The surface this binder covers is a short, exposed strand, together with the end of the helix that leads into it and parts of neighbouring loops. It offers backbone groups for hydrogen bonding, hydrophobic side chains and charges of both signs. It belongs to a bacterial DUF1667 domain-containing protein, and the binder is a nanobody of 126 residues. Every structure and binding effect described here is computed, not measured.

Target sequence: MEDGNVIIKGEVCKRGKEYLKQEFLEPKRILTSTVVVEQSRSKRLPVRTRTGIPKREIFRAMDELSKVKVQPPIKIGDVIIPNFLGTGVDLLASDDIRD

Starting nanobody sequence: QVQLQESGGGLVAAGGSLRLSCAASGNTYSIKRVGWYRQAPGKERELVASIKNTGTTYYADSVKGRFTISRDNAKNTVYLAMASLKPEDTAVYYCAADTWYRVGRRPPRESDYDYWGQGTQVTVSS

This is the structural model for those sequences.
Amino acid sequence: MEDGNVIIKGEVCKRGKEYLKQEFLEPKRILTSTVVVEQSRSKRLPVRTRTGIPKREIFRAMDELSKVKVQPPIKIGDVIIPNFLGTGVDLLASDDIRD
Amino acid sequence: QVQLQESGGGLVAAGGSLRLSCAASGNTYSIKRVGWYRQAPGKERELVASIKNTGTTYYADSVKGRFTISRDNAKNTVYLAMASLKPEDTAVYYCAADTWYRVGRRPPRESDYDYWGQGTQVTVSS
Repeated sequence: MEDGNVIIKGEVCKRGKEYLKQEFLEPKRILTSTVVVEQSRSKRLPVRTRTGIPKREIFRAMDELSKVKVQPPIKIGDVIIPNFLGTGVDLLASDDIRD
Repeated sequence: QVQLQESGGGLVAAGGSLRLSCAASGNTYSIKRVGWYRQAPGKERELVASIKNTGTTYYADSVKGRFTISRDNAKNTVYLAMASLKPEDTAVYYCAADTWYRVGRRPPRESDYDYWGQGTQVTVSS
């Protein structure tokens, strides 16, 4: 009989590692977009995610951003929406907007 | 796109209670905040209470401790429970919906609300 404890542990650890690798290899992209600035028909604030978010979230993210208004003042780097779409990633201002 | 209908108004004696309902239909997923406004004869319309989709509530000082706003998401309905009613609470009560996620600091404005109900009369007799 092969040592089932060693083989079983090895098989579980190896499969666990590959499963985790697959989850970490999920495609991610930094989202860049714009949001509406209050009291302006033409001015929009550029925004970006701090880091990549899952590629599958991009269309939903763009739809949600179409419903966001920001009110000045805003400074570059400000968190516009924390934990955007529950991804654990913040949405940030990419530019300043003064009063 | 969003329709709002108030109900539950009527005549009540001072010290009494009423519960107003604001039923929403149409694109209800877009609603980020519901507010209750009231307008007494000869006065400007004023915010009474509001509730965000996150559960955060606001009350005007004149109604704090007497009025309670709540939401039933399954029924797409917002309630305003009014207790210890006074003659000065007599007004037409309107519900209103804001469909924007707003970031930044400024006081809420009546113009923030794009959708309005028809209103329900509340009359408090002395």

Numbering runs sequentially along each chain, without an antibody numbering scheme. At the start, the nanobody engages the target through its third binding loop, CDR3. The backbones of binder Tyr101 and Val103 hydrogen bond to the target backbone at Lys67, Lys69 and Gln71, much as strands pair in a sheet. Binder Trp100 packs alongside, while Arg102 and Arg106 form salt bridges with target Glu38. Each design is made from the running best, initially this nanobody, and compared with it.

The predicted change in binding for T99S/Y101D is a decrease. Binder Thr99 only grazes target Lys67, whereas Tyr101 packs against target Val68 and Ile81. The variant has no reliable modelled pose, so its new contacts are unknown. A charged aspartate plausibly suits those hydrophobic neighbours poorly, but the two replacements cannot be judged separately.

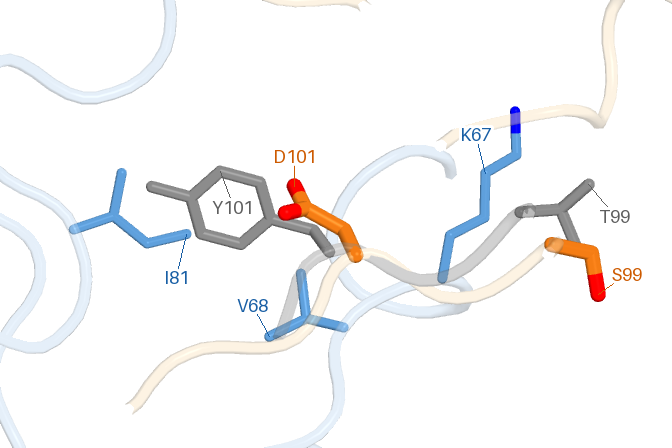
T99S/Y101D near target Lys67, Val68 and Ile81, with old side chains in gray, new ones in orange and target residues in blue. These views use one predicted model apiece and draw its polar contacts as dashes; some don't hold up in repeat predictions, and the text doesn't count them.

W100N is worth a look, because it is predicted to impair binding severely. Binder Trp100 lies against target Val36, Lys67, Val68 and Lys69, and with asparagine the model cannot place the binder with confidence. A broad indole ring can cover both valines and the hydrocarbon stems of lysines, which a small polar amide probably cannot do.

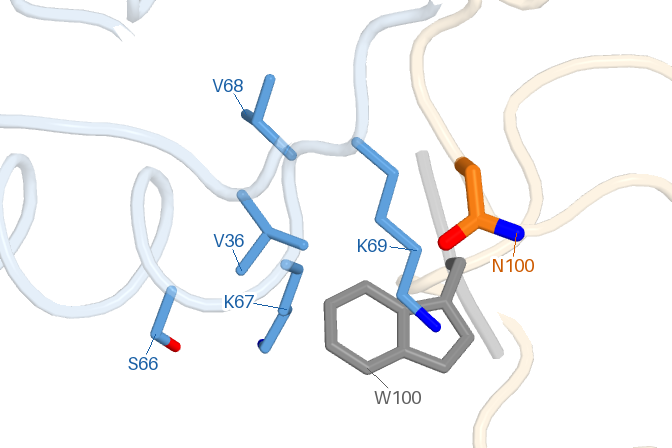
W100N beside target Val36, Lys67, Val68 and Lys69.

If D112K is applied to the binder, binding is expected to go down sharply. Binder Asp112 sits near target Glu38, a like charge, so reversing it looks attractive on paper. Yet no dependable pose emerges, and the contacts do not explain why. Perhaps the aspartate helps organize the arginine-rich CDR3.

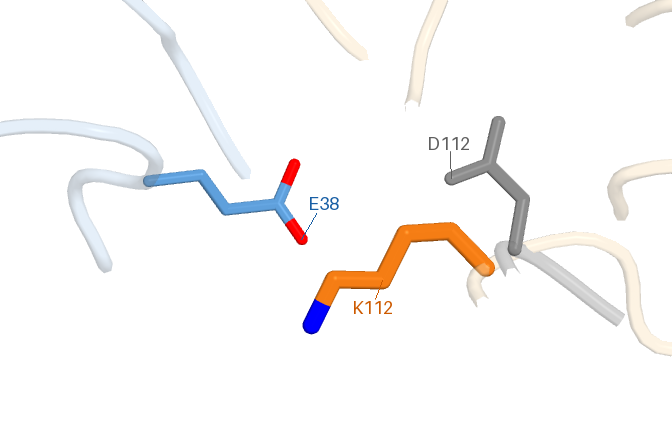
D112K and target Glu38.

The R105Q/R106H variant's affinity is estimated to be lower than that of the running best. Binder Arg105 has no lasting contact, but Arg106 forms a salt bridge with target Glu38 and a hydrogen bond to Gln71. The variant's placement is uncertain. Histidine is shorter than arginine and mostly neutral, making position 106 the likelier cause, although neither replacement is isolated.

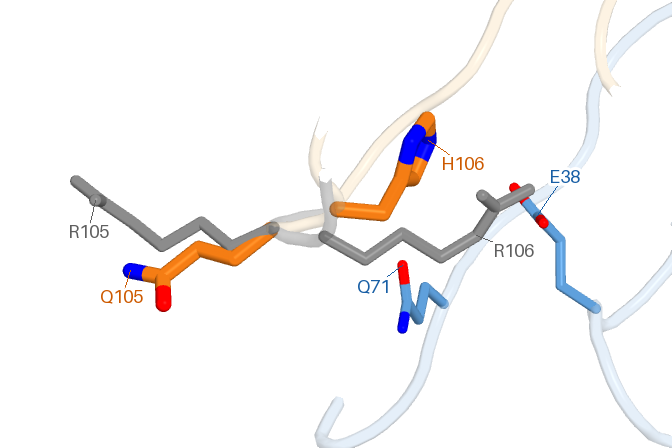
R105Q/R106H with target Glu38 and Gln71.

With R102K/R106K, the modelled association with the target seems to deteriorate greatly. Both binder arginines pair with target Glu38, and the lysine version yields no trustworthy complex. The charges are preserved, so geometry may matter: arginine reaches farther, and its flat guanidinium group can engage both oxygens of a carboxylate.

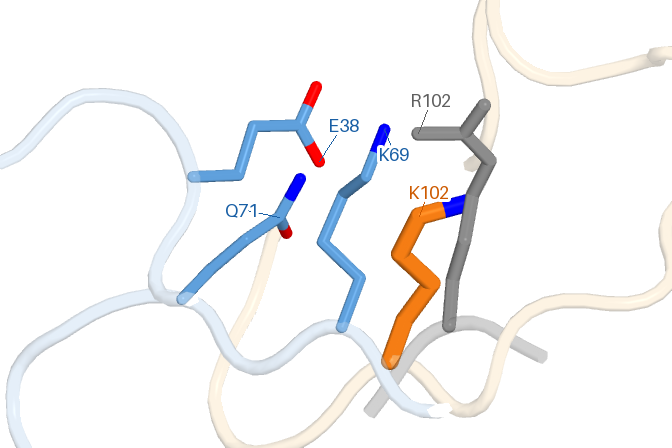
R102K near target Glu38, Lys69 and Gln71.

For Y101D/R102E, the computed change in binding is a large decrease. The binder gives up the ring that rests on target Val68 and Ile81, along with an arginine that pairs with Glu38. Glutamate at 102 might favor nearby target Lys69, but it would also repel Glu38. No clear pose is found, and either replacement could be responsible.

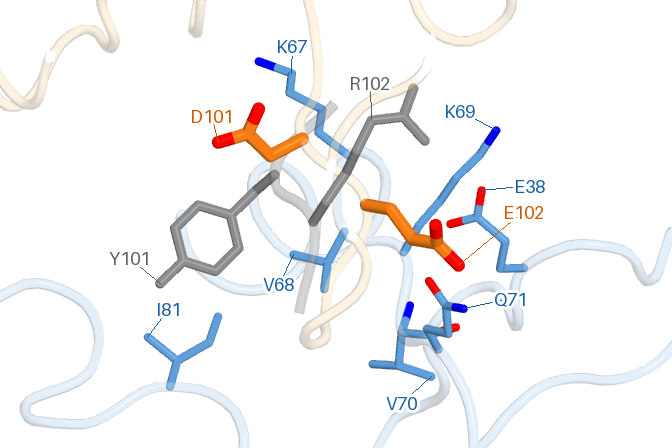
Y101D/R102E laid onto the earlier design's pose, with target Glu38 and Lys67 through Gln71, plus Ile81.

R102Q/R106Q deserves attention because it is predicted to weaken binding greatly. Glutamine can donate hydrogen bonds, but it cannot reproduce the salt bridges these binder arginines make with target Glu38. The model settles on no convincing arrangement, which suggests that polarity alone is not enough here.

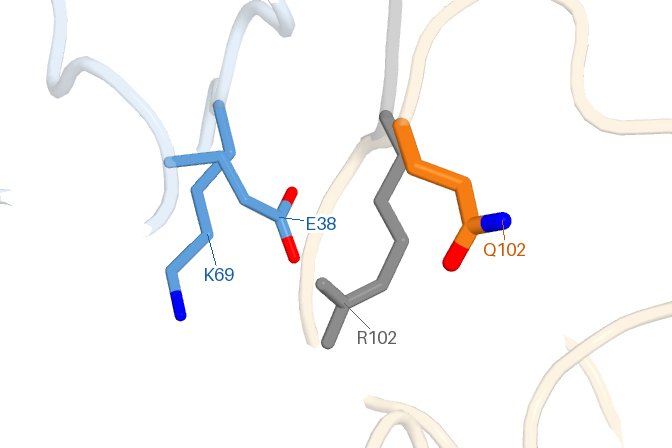
R102Q laid onto the earlier design's pose, beside target Glu38 and Lys69.

Apply V103I/R109S, and predicted binding goes down. Binder Val103 packs against target Val70 and Ile80 while its backbone pairs with Lys69 and Gln71; Arg109 merely brushes target Gln39. The variant cannot be positioned reliably. Isoleucine's extra carbon may crowd the paired strands, though the loss of Arg109 could also contribute.

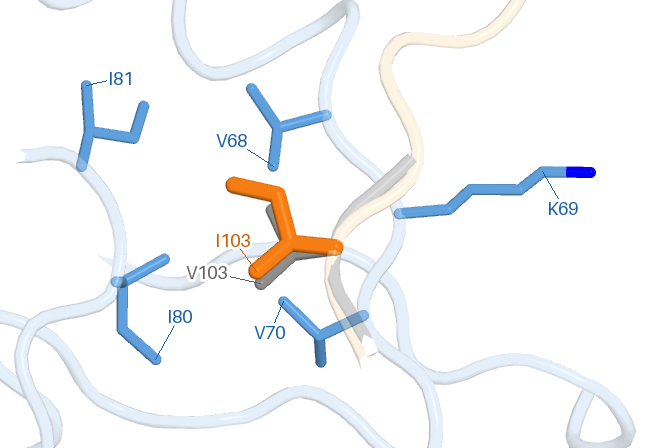
V103I among target Val68, Lys69, Val70, Ile80 and Ile81.

The affinity of the R102K variant is estimated to be far below that of the running best. Binder Arg106 stays in place this time, yet there is still no credible pose. Exchanging Arg102 alone is therefore enough to cause the predicted loss, presumably because its salt bridge to target Glu38 depends on arginine's reach and shape.

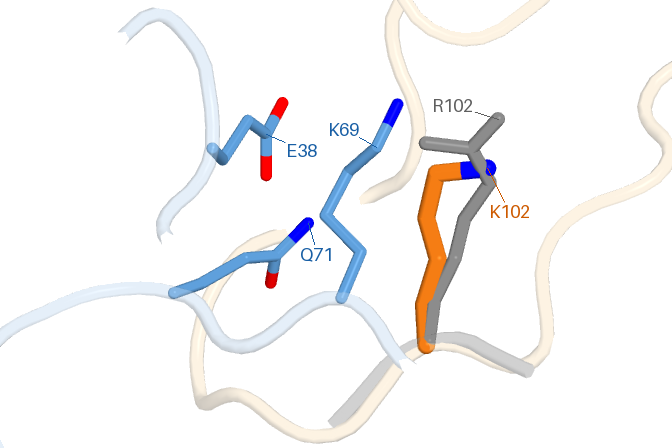
R102K with target Glu38, Lys69 and Gln71.

With R105K, the computed association seems to improve. Binder Arg105 makes no persistent contact, and the new lysine only skims target Gln71, too little to explain the gain. The same exchange thus has opposite predicted effects at 102, where the arginine has a partner, and at 105, where it has none. Lys105 is carried forward in the new running best.

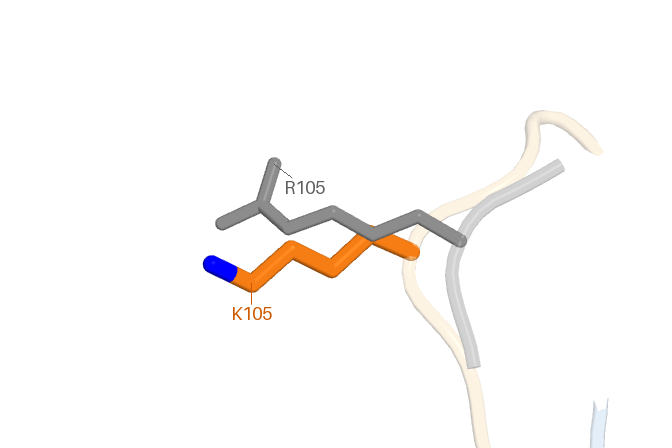
R105K, with no target residue close enough to be drawn.

The predicted change in binding for V103L is a steep decrease. Binder Val103 fits against target Val70 and Ile80, whereas the leucine variant has no well-defined pose. Leucine is larger and lacks the branch next to the backbone that makes valine a good strand former. Together with the earlier isoleucine design, this suggests that there is little spare room.

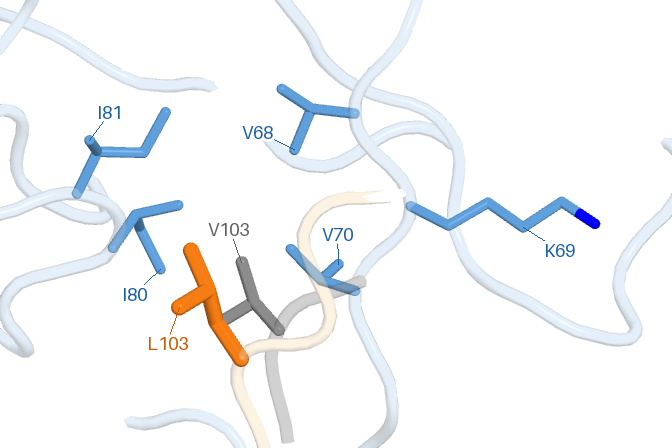
V103L near target Lys69, Val70, Ile80 and Ile81.

N53D is worth a look, because it leaves predicted binding about where it was. This binder position, in CDR2, has no regular contact with the target as either asparagine or aspartate, which probably explains why the added charge matters so little. The running best keeps Asn53.

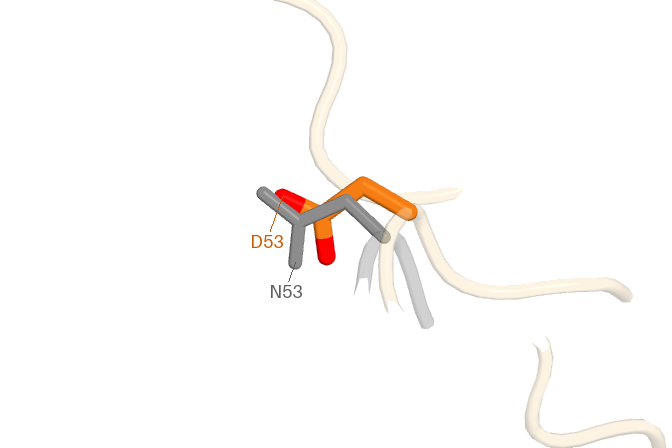
N53D, with no target residue near enough to be shown.

If G104W/K105H is applied, binding is expected to fall a long way. Binder Gly104 and Lys105 both lightly touch target Gln71, and the variant's position on the target is unresolved. Glycine permits backbone angles that tryptophan resists, so the loop may be distorted just beyond the paired strand. The design also removes the newly adopted lysine, so the cause is ambiguous.

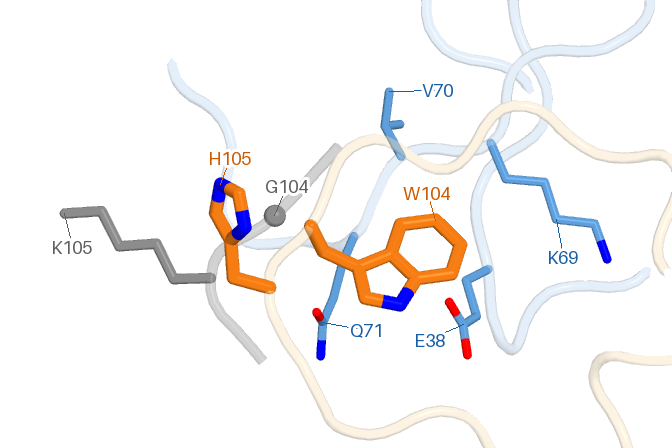
G104W/K105H beside target Glu38, Lys69, Val70 and Gln71.

The Y29F/K52Y variant's affinity is estimated to be much higher than that of the running best. Neither binder position, 29 in CDR1 or 52 in CDR2, makes steady contact before or after. Elsewhere, binder Lys32 now packs against target Lys67, and Tyr101 loses its contact with target Ile81. The effect is probably indirect, perhaps through how the loops support one another, and neither replacement can be credited alone. Both join Lys105 in the running best.

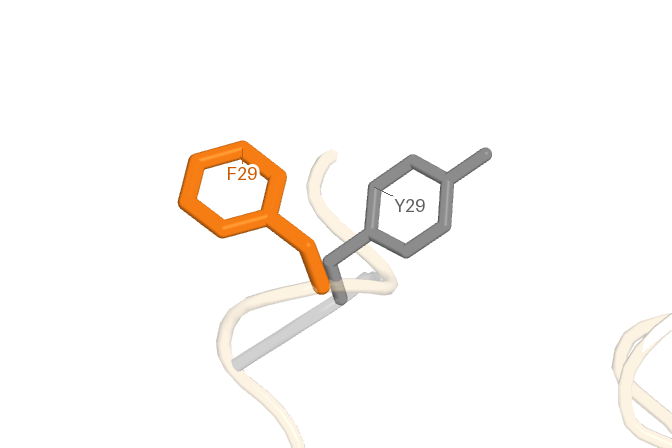
Y29F, with no target residue within drawing range.

With Y101L, the modelled association seems to deteriorate markedly. Binder Leu101 keeps the backbone bonds to target Lys67 and Lys69, packs on Val68 and even reaches Ile81. However, binder Lys32 leaves target Lys67, and the backbone hydrogen bonds that Lys105 and Arg106 make to target Gln71 in the running best disappear. The tyrosine may help hold the wider interface in position.

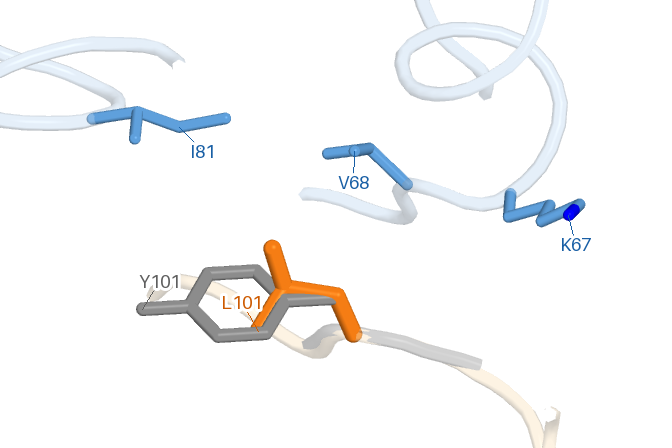
Y101L against target Lys67, Val68 and Ile81.

For W100T/Y101V, the calculated change in binding is a large decrease. Both binder aromatics give way to small branched residues, and no secure pose results. Threonine and valine suit a strand, but they probably cannot supply the broad packing that the rings provide from target Val36 to Lys67, Val68 and Lys69.

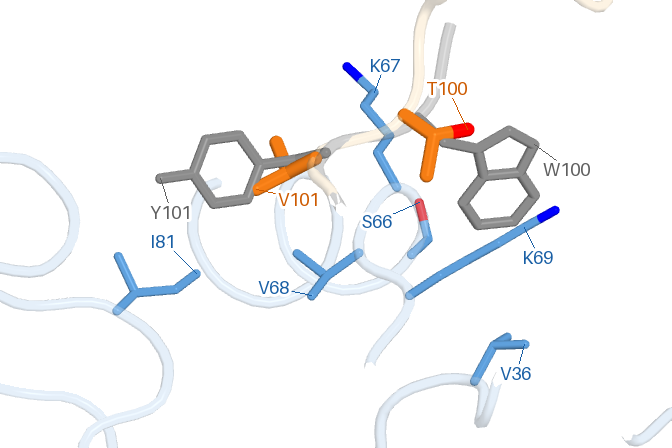
W100T/Y101V with target Val36, Lys67, Val68, Lys69 and Ile81.

Y101V/R109A merits a look, because it is predicted to impair binding heavily. Binder Val101 retains tyrosine's backbone pairing and its contact with target Val68, while Ala109 loses a marginal contact with target Gln39. Binder Lys105 and Arg106 again lose their backbone bonds to target Gln71, although Arg106 gains a different hydrogen bond to it. The resemblance to Y101L points toward position 101, without clearing R109A.

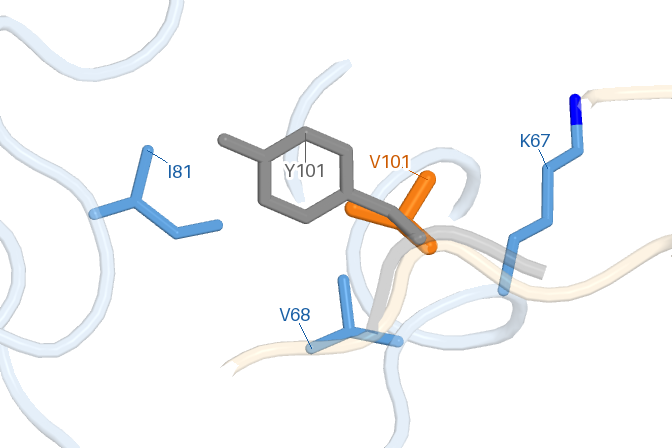
Y101V near target Lys67, Val68 and Ile81.

If W100L/G104Y is applied, predicted binding drops substantially. Binder Leu100 still touches target Lys67 and Lys69 but misses Val36 and Val68. Tyr104, where glycine hardly met the target, hydrogen bonds to Glu38 and packs on Lys69, Val70 and Gln71. Meanwhile binder Arg106 loses its salt bridge to Glu38, and both it and Lys105 lose their backbone bonds to Gln71. The new contacts apparently fail to repay those lost.

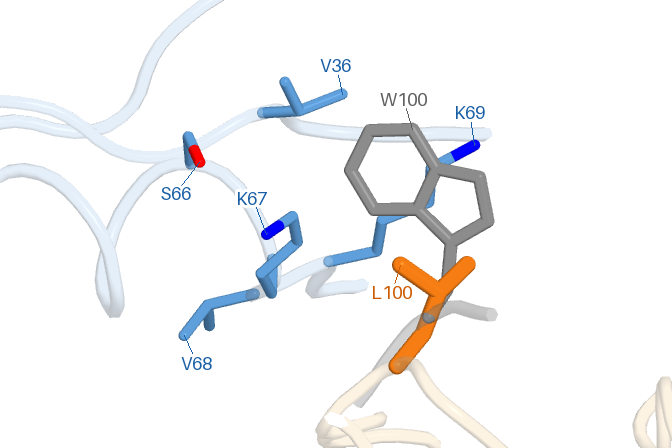
W100L beside target Val36, Lys67, Val68 and Lys69.

The W100I/R102G variant's affinity is estimated to be far lower than that of the running best. The binder loses both the indole over target Val36 and Val68 and an arginine paired with Glu38, and its placement becomes uncertain. Earlier single replacements at each position also scored poorly, so both may contribute.

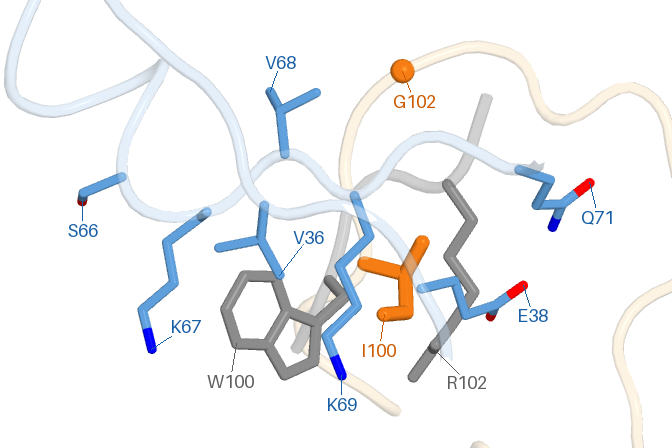
W100I/R102G laid onto the earlier design's pose, with target Val36, Glu38, Lys67, Val68 and Lys69.

The overall best design is Y29F/K52Y/R105K, with a confidently modelled interface and much stronger predicted binding than the start. In it, binder Lys32 also forms a salt bridge with target Glu64.

Final nanobody sequence: QVQLQESGGGLVAAGGSLRLSCAASGNTFSIKRVGWYRQAPGKERELVASIYNTGTTYYADSVKGRFTISRDNAKNTVYLAMASLKPEDTAVYYCAADTWYRVGKRPPRESDYDYWGQGTQVTVSS

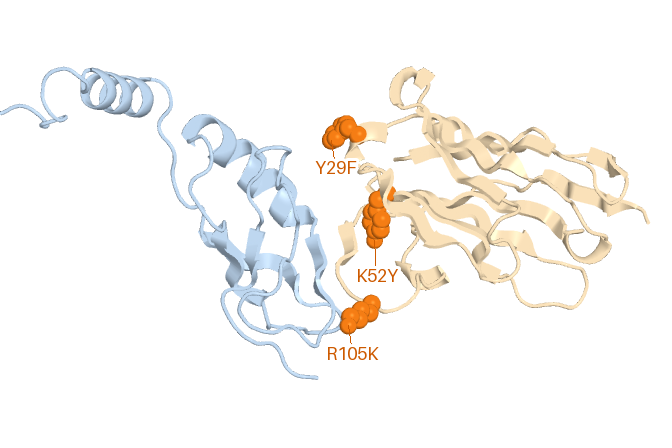
The whole final complex, with the target in pale blue, the binder in pale orange and the side chains that differ from the start as orange spheres.

For this target, the predictions favor a CDR3 that pairs its backbone with Lys67, Lys69 and Gln71. On the binder, they favor a broad tryptophan at 100 to cover target Val36 and Val68, tyrosine at 101, and a compact valine at 103 against target Val70 and Ile80. Target Glu38 is best met by arginine at 102 and probably at 106, though 106 is never varied alone. They also favor keeping Asp112, Lys32 facing the target helix and, less certainly, Gly104.

They disfavor smaller side chains at 100 and 101, larger ones at 103, lysine at 102 and charge reversal at 112. The predicted gains come from the margins, with Lys105 and the Phe29 and Tyr52 pair, while the central CDR3 residues stay as they are.